# Shaping a helical minibinder against a PTS EIIA domain

The starting design was a 74-residue helical minibinder that lay with its first helix across the target, a PTS EIIA type-2 domain-containing protein from an Elusimicrobiota bacterium. Its third helix added a smaller contact patch. Every structure and binding outcome described here was computed, not measured.

Target sequence: MTEQKAVSISEILRCENVIIKEDGFKDIGDLIDFGLSFIISKYEDSNKPELNIIKEKIEKSPSFYTVFENGLFIPHLKLENISEFKSVLIVTPKPVKDEKTNHNIYITFMLFSPMTKNFFEKHLNILSTITMIFKDSVIKGVIKLKNSSDICSYIKSIERNE

Starting binder: SLSKQEKKSLKMLAKDALEYLEELIDSFEFSNLSPELQEEVLKKYEKYKRDYKKSPDKQSEMLRDFKKLMKKLQ

Predicted complex (target, then binder):
Amino acid sequence: MTEQKAVSISEILRCENVIIKEDGFKDIGDLIDFGLSFIISKYEDSNKPELNIIKEKIEKSPSFYTVFENGLFIPHLKLENISEFKSVLIVTPKPVKDEKTNHNIYITFMLFSPMTKNFFEKHLNILSTITMIFKDSVIKGVIKLKNSSDICSYIKSIERNE
Amino acid sequence: SLSKQEKKSLKMLAKDALEYLEELIDSFEFSNLSPELQEEVLKKYEKYKRDYKKSPDKQSEMLRDFKKLMKKLQ
Repeated sequence: MTEQKAVSISEILRCENVIIKEDGFKDIGDLIDFGLSFIISKYEDSNKPELNIIKEKIEKSPSFYTVFENGLFIPHLKLENISEFKSVLIVTPKPVKDEKTNHNIYITFMLFSPMTKNFFEKHLNILSTITMIFKDSVIKGVIKLKNSSDICSYIKSIERNE
Repeated sequence: SLSKQEKKSLKMLAKDALEYLEELIDSFEFSNLSPELQEEVLKKYEKYKRDYKKSPDKQSEMLRDFKKLMKKLQ
């Protein structure tokens, strides 16, 4: 296991980007489309990454579809024309079924990472940190919380106890 | 011993590193590397294609080796 550097989820996830979708989504495709639209909306119009380029990257990146049996989904991309990490956390108490694996998805952590040599180690450390934080007990705790502020505070408290 | 989630996480990291090398090989930056570095990257890519599916020990070794390769490319 790669040694964990002090990379905090709060360095890459703003509390306003924690979204609760109580009714879930029809399928994993709709979940992904929602997450992509959300992250893209955070760029200014002049700097928005183009959706068709993103979709081409997804086709070349099978690791994008990483779904864990405990309900964690980490759709992640490396993009050439961005200079900072952007993320969204989507919480679906009514889970989204991944038909390929038959796993229920409760937590989706979508991550856009800069595609540069200097940031790739940080990219891997972030992914490792996400899987360390979102164990079964944490996922069960998160889906009971009713607002983004409480979820954000809960995640921060878990990180401090690491 | 590693949990099931830890094993899958390690495989995810190894697969992501492999995908990074695929993109590097297809990039213009690759053509600007010395012939010696180009050959090293191609050789390691083929090894990693086999190793990322193997045991956690192989995947950890691969990731350590990948980190060294990335430092060379800087």

On the first helix, binder Met12 nestled among target Thr66, Phe68, Ile74, His76 and Leu127, while binder Leu13 leaned on target Leu124 and Leu127. Binder Asp16 hydrogen-bonded to target Ser63, His76 and His123. Binder Tyr20 and, from the third helix, Phe66 met at target Phe120.

Each round altered the current lead, initially this design, and was compared with it. All replacements were in the binder.

## The ends of the interface and the Ser63 region

Round 1 made Leu73His, where the leucine's backbone had hydrogen-bonded to target Lys117. Predicted binding was unchanged, and the starting design stayed. Histidine rested against the same lysine, apparently an even trade.

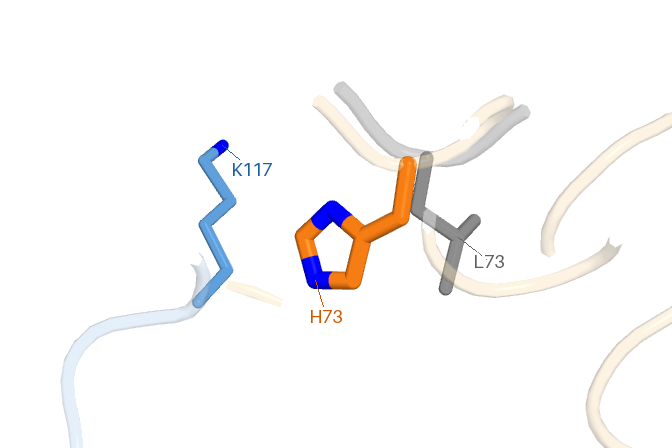
Leu73His beside target Lys117, with the old side chain gray, the new one orange and target residues blue. Dashes in these pictures mark polar contacts in a single prediction; a bond that most other predictions lack is treated as absent in the text.

Gln5Arg, in round 2, replaced a glutamine that touched target Phe68 and hydrogen-bonded to Asn70 and the backbone of Thr131 and Phe134. Modelled binding held steady. Arginine kept the Phe68 and Thr131 contacts and reached target Lys135, suggesting that the other bonds were dispensable.

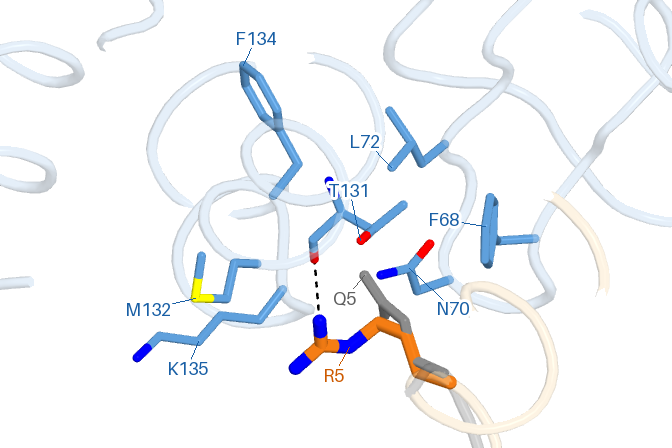
Gln5Arg near target Phe68, Asn70, Thr131 and Lys135.

Round 3 combined Glu19Arg + Tyr20Phe. The glutamate had touched target Ser61 and hydrogen-bonded to Ser63, and the tyrosine had lain against target Lys78, Met115 and Phe120. Predicted binding was reduced. Arginine turned to target Lys60, phenylalanine kept only Phe120, and binder Asp16 lost its salt bridge to target Lys78. Putting a positive charge in place of a hydrogen-bond acceptor may have hurt in this lysine-rich area, though either replacement could have been responsible.

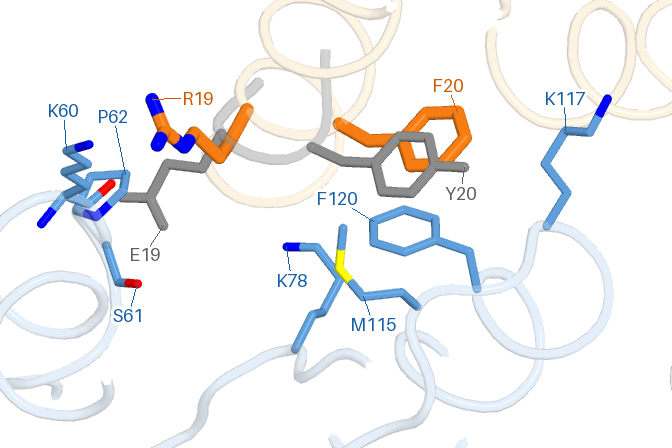
Glu19Arg + Tyr20Phe with target Lys60, Ser61, Lys78, Met115 and Phe120.

With Gln5Phe, round 4 returned to the glutamine bonded around target Asn70. There was no change in predicted binding. The ring lay against target Phe68, Asn70, Leu72 and Thr131, so nonpolar contact perhaps made up for the missing hydrogen bonds.

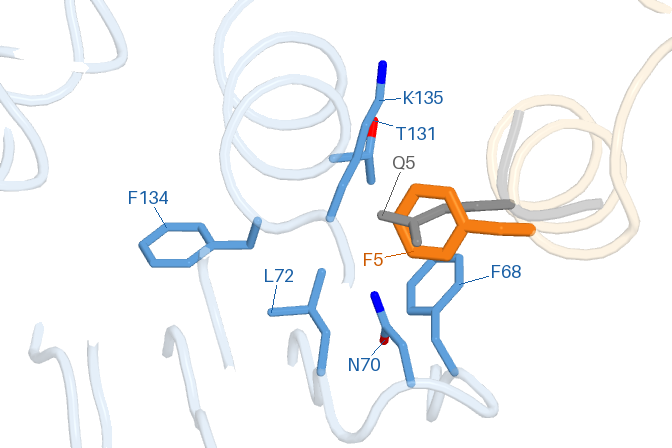
Gln5Phe among target Phe68, Asn70, Leu72 and Thr131.

## The third helix

Round 5 introduced Ser60Phe at a position without lasting target contact. Computed binding stayed level. The ring found target Met1, but a chain end is probably too mobile to offer much.

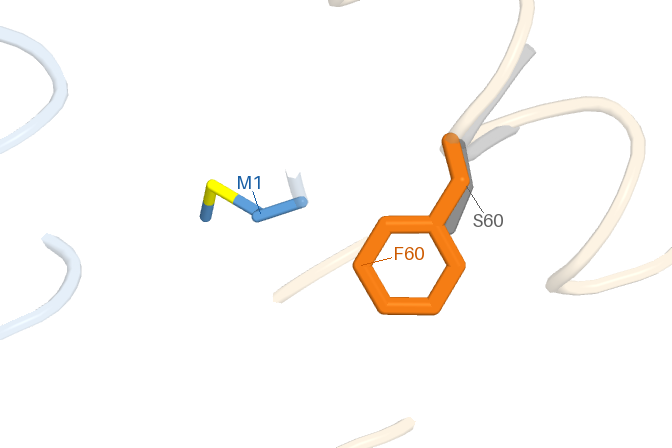
Ser60Phe next to target Met1.

Met70Tyr, in round 6, also replaced a residue with no consistent partner. Predicted binding improved, and this became the current lead. Tyrosine settled against target Asn118 and Phe120 and hydrogen-bonded to the backbone from Asn118 to Phe120, while binder Gln74 gained a bond to the Asn118 backbone. The broad, rigid ring likely covered a surface that flexible methionine had left unused.

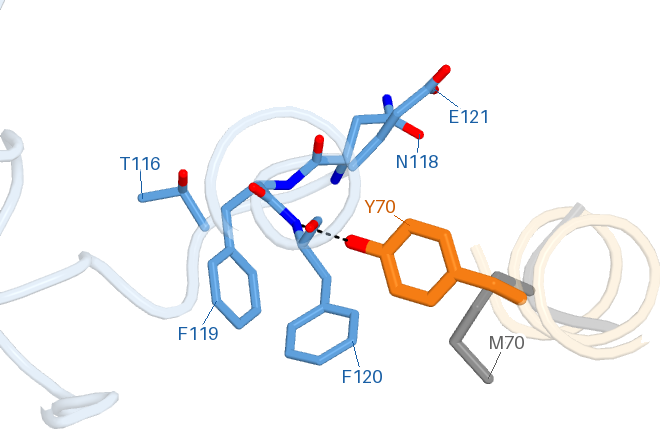
Met70Tyr beside target Asn118, Phe119, Phe120 and Glu121.

## Around target Lys78 and Phe120

Round 7 brought Glu19Pro + Glu23Leu. Glu19 had hydrogen-bonded to target Ser61 and Ser63, and Glu23 had formed salt bridges with target Lys57 and Lys78. Predicted binding was sharply reduced. Proline touched target Lys78 and Met115, leucine lay along Met115 to Lys117, and binder Tyr70 lost bonds to the target backbone. Removing both charges and putting proline inside a helix were plausible causes that could not be separated.

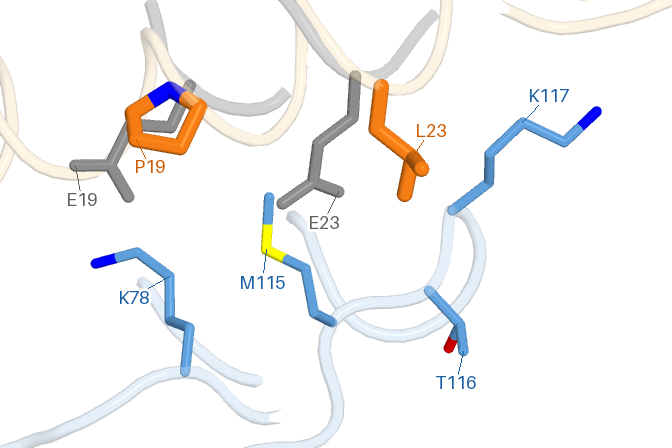
Glu19Pro + Glu23Leu near target Lys78, Met115, Thr116 and Lys117, with the old binder laid onto the new pose.

In round 8, Lys15Thr + Lys67Ser replaced one lysine resting on target Pro62 and another paired with target Glu121. Modelled binding was unaffected. Threonine touched target Ser63, and serine only grazed Glu121. That salt bridge seemed to be worth little, as is common for exposed ion pairs.

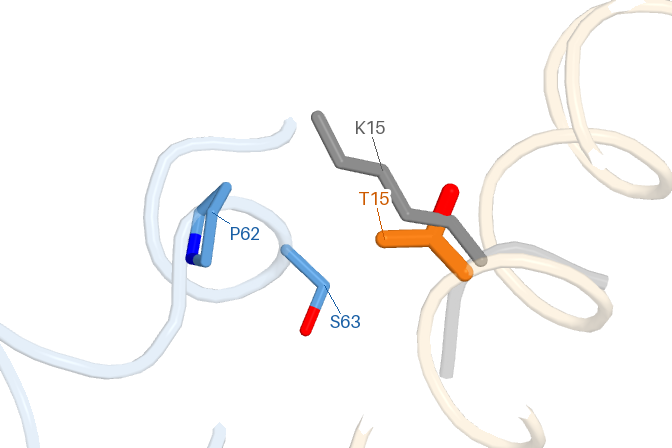
Lys15Thr beside target Pro62 and Ser63.

Round 9 paired Ala17Val + Phe28Gly. The alanine had just brushed target Phe120, and the phenylalanine sat in a loop with no regular target contact. The pair improved predicted binding and joined Tyr70 in the current lead. Valine now pressed on target Phe120, binder Tyr70 gained contact with target Glu121, and glycine found no partner. Filling a small gap beside the ring was a plausible explanation, but a loop effect from glycine could not be excluded.

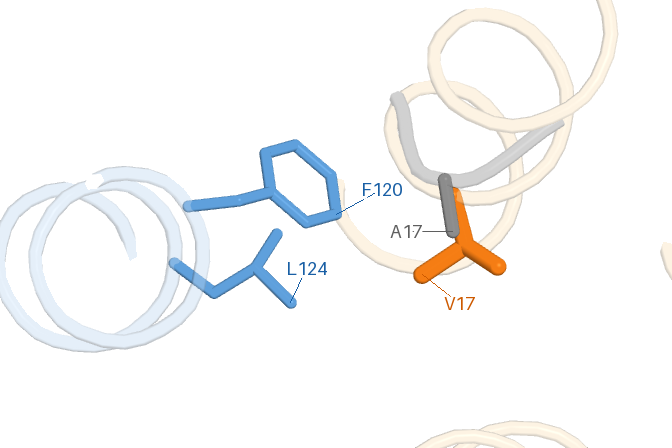
Ala17Val with target Phe120 and Leu124.

Ser9Glu + Tyr70Phe followed in round 10. Serine had hydrogen-bonded to target Thr131, while tyrosine had touched target Asn118, Phe120 and Glu121 and bonded to the backbone there. Predicted binding remained where it was. Glutamate bonded to target Ser128 and Thr131, and phenylalanine kept only its contact with Phe120. Either the ring mattered more than the hydroxyl, or glutamate offset the loss.

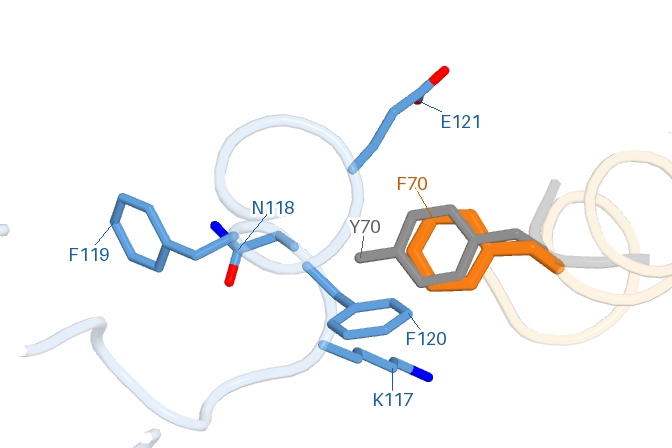
Tyr70Phe beside target Asn118, Phe120 and Glu121.

## The middle of the first helix

Round 11 made Lys15Ser + Asp16Leu. The lysine had leaned on target Ser63, and the aspartate had hydrogen-bonded to target Ser63, His76 and His123. The result was reduced predicted binding. Serine lost touch with the target, leucine contacted target His76, Phe120 and Leu124, and binder Met12 slipped off target Phe68 and Ile74. Since position 15 had tolerated threonine, the likelier cause was leucine leaving the target's polar groups without a partner.

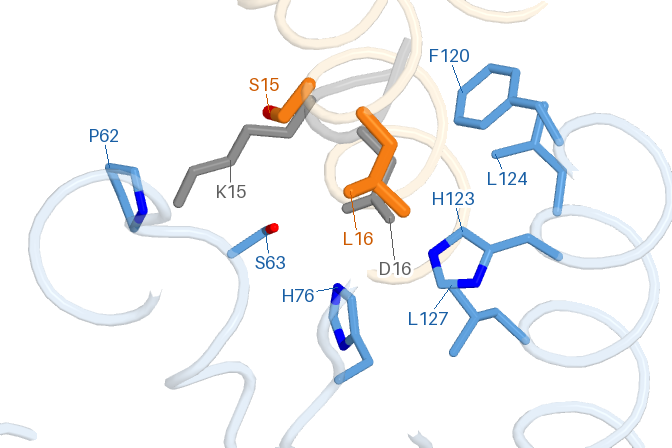
Lys15Ser + Asp16Leu near target Ser63, His76, Phe120, His123 and Leu124.

Ser9Thr, in round 12, altered the serine bonded to target Thr131. It left computed binding unchanged. Threonine made the same bond, and its extra methyl group apparently added little.

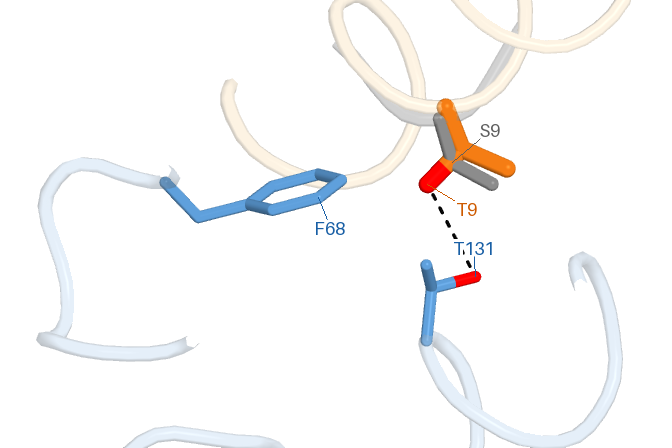
Ser9Thr with target Phe68 and Thr131.

Round 13 joined Met12Val + Tyr20Trp. Methionine had filled the pocket lined by target Thr66, Phe68, Ile74, His76 and Leu127, and tyrosine had touched target Phe119 and Phe120. Predicted binding neither rose nor fell. Valine reached only Phe68 and Leu127, while tryptophan met target Lys78 and Phe120. The pocket seemed to tolerate a smaller occupant, unless tryptophan or shifted contacts at the helix start compensated.

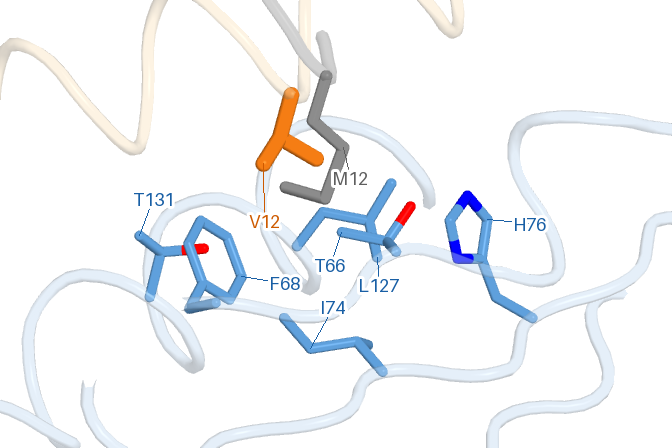
Met12Val in the pocket of target Thr66, Phe68, Ile74, His76 and Leu127.

## Both helices and the binder's N-terminus

In round 14, Lys4Pro + Tyr70Phe replaced the lysine paired with target Glu69 and the tyrosine bonded to the backbone of target Asn118 and Phe120. Modelled binding was about the same. Proline, which helices accept more readily at their start, hardly reached Glu69, and phenylalanine again touched only Phe120. This strengthened the inference that the ring was the useful part of Tyr70.

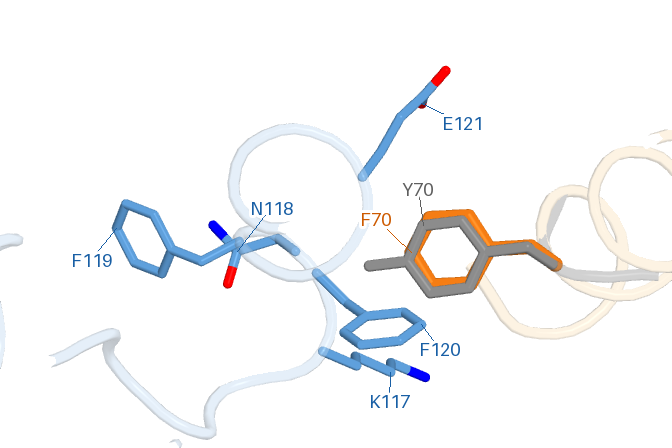
Tyr70Phe against the target stretch from Lys117 to Glu121.

Round 15 tested Asp16Pro + Phe66Leu, at the aspartate bonded to target Ser63, His76 and His123 and a phenylalanine resting on target Phe120. A large reduction in predicted binding followed. The binder shifted position, with proline touching target Thr66 and leucine still on Phe120. Proline removed the polar bonds and probably distorted the helix, although leucine may have contributed.

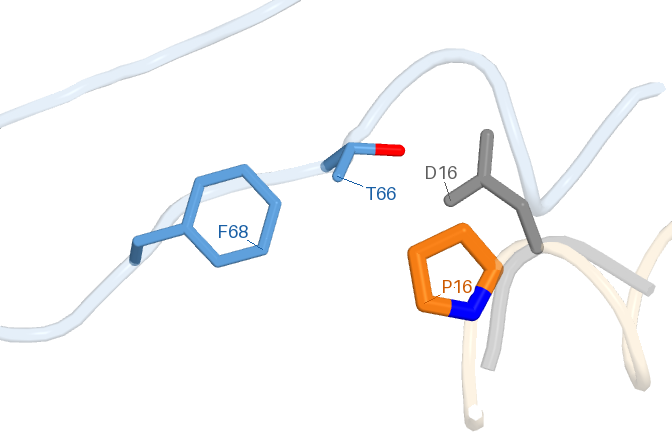
Asp16Pro near target Thr66 and Phe68, with the old binder laid onto the new pose.

Leu2Phe, in round 16, changed a residue with no stable hold on the target. Predicted binding did not move. Phenylalanine made no lasting contact either, presumably being too far away.

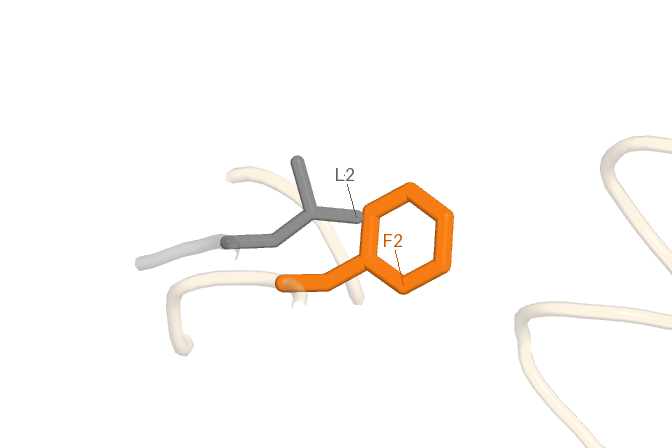
Leu2Phe, with no target residue near enough to be drawn.

Round 17 put Gln5His at the glutamine that touched target Phe68 and bonded to Asn70, Thr131 and Phe134. Again, computed binding was unchanged. Histidine preserved all but the Phe134 bond, consistent with a permissive site.

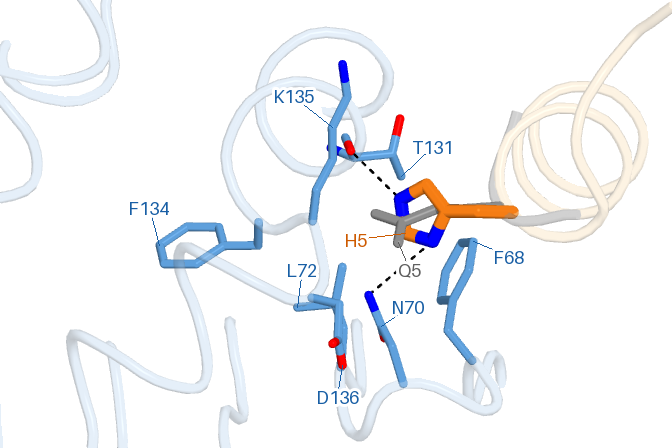
Gln5His among target Phe68, Asn70, Thr131 and Phe134.

Round 18 combined Met12Phe + Tyr70His, replacing the methionine in the target's Phe68 pocket and the tyrosine spanning target Asn118, Phe120 and Glu121. Predicted binding was greatly reduced. Phenylalanine kept all of methionine's partners and added target Thr131, while histidine retained only Phe120. The contacts alone did not explain such a drop. A rigid ring may have crowded the pocket, or polar histidine may have covered Phe120 poorly.

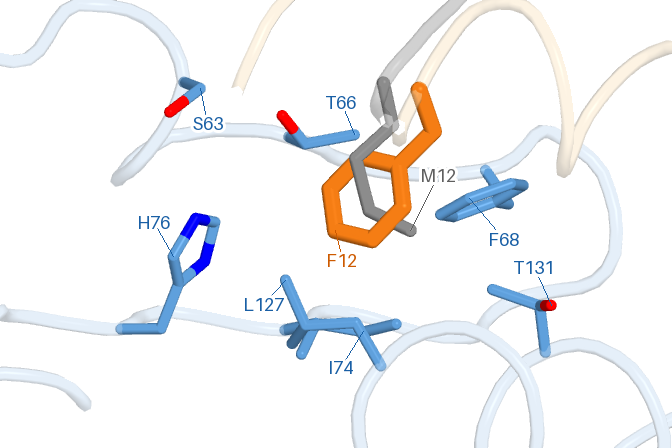
Met12Phe among target Thr66, Phe68, Ile74, His76, Leu127 and Thr131.

Ser3Thr + Gln5His, in round 19, changed a serine without a steady partner and the glutamine lying between target Phe68, Asn70 and Thr131. The pair made no difference to predicted binding. Threonine stayed clear of the target, and histidine seemed to stand in for glutamine as before.

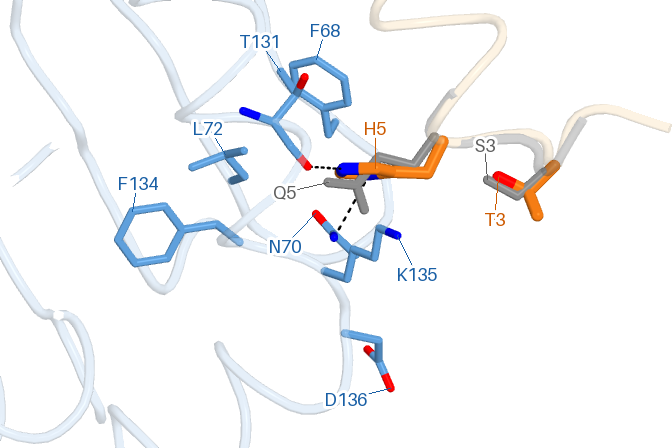
Ser3Thr + Gln5His with target Phe68, Asn70, Thr131 and Phe134.

## What this target wants

The best design was the lead from round 9, carrying Ala17Val + Phe28Gly + Met70Tyr. Its predicted binding was improved over the start, and its interface was modelled with confidence.

Final binder: SLSKQEKKSLKMLAKDVLEYLEELIDSGEFSNLSPELQEEVLKKYEKYKRDYKKSPDKQSEMLRDFKKLYKKLQ

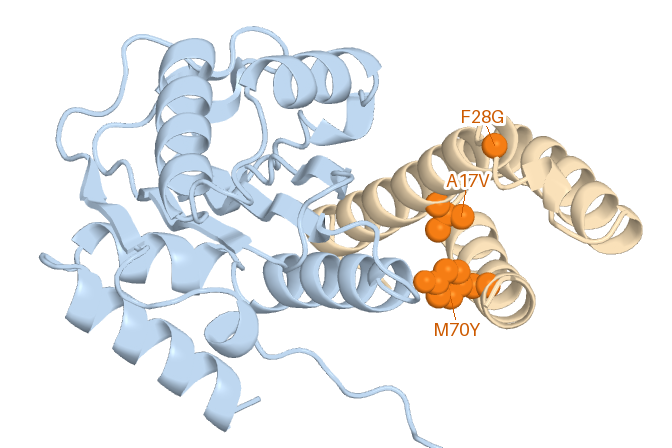
The final complex, with the target pale blue, the binder pale orange and side chains that differ from the start as orange spheres.

The predictions favored nonpolar cover around target Phe120, supplied by binder Val17, Tyr20, Phe66 and an aromatic residue at 70, either tyrosine or phenylalanine. Only Tyr70 was shown to help on its own, since Val17 arrived with Gly28. In the target's Phe68 pocket, they favored an aliphatic residue such as methionine at binder position 12, with the unvaried Leu13 alongside.

They also favored keeping acidic side chains along the first helix: Asp16 facing target Ser63, His76 and His123, Glu19 facing Ser61 and Ser63, and Glu23 facing Lys78. Binder positions 5 and 9 accepted several side chains, and replacements at 2, 3, 4, 60, 67 and 73 brought no predicted gain.

The changes to avoid, all judged from paired replacements, were proline in the middle of the first helix, nonpolar or positive residues in place of those acids, and phenylalanine at 12 together with histidine at 70.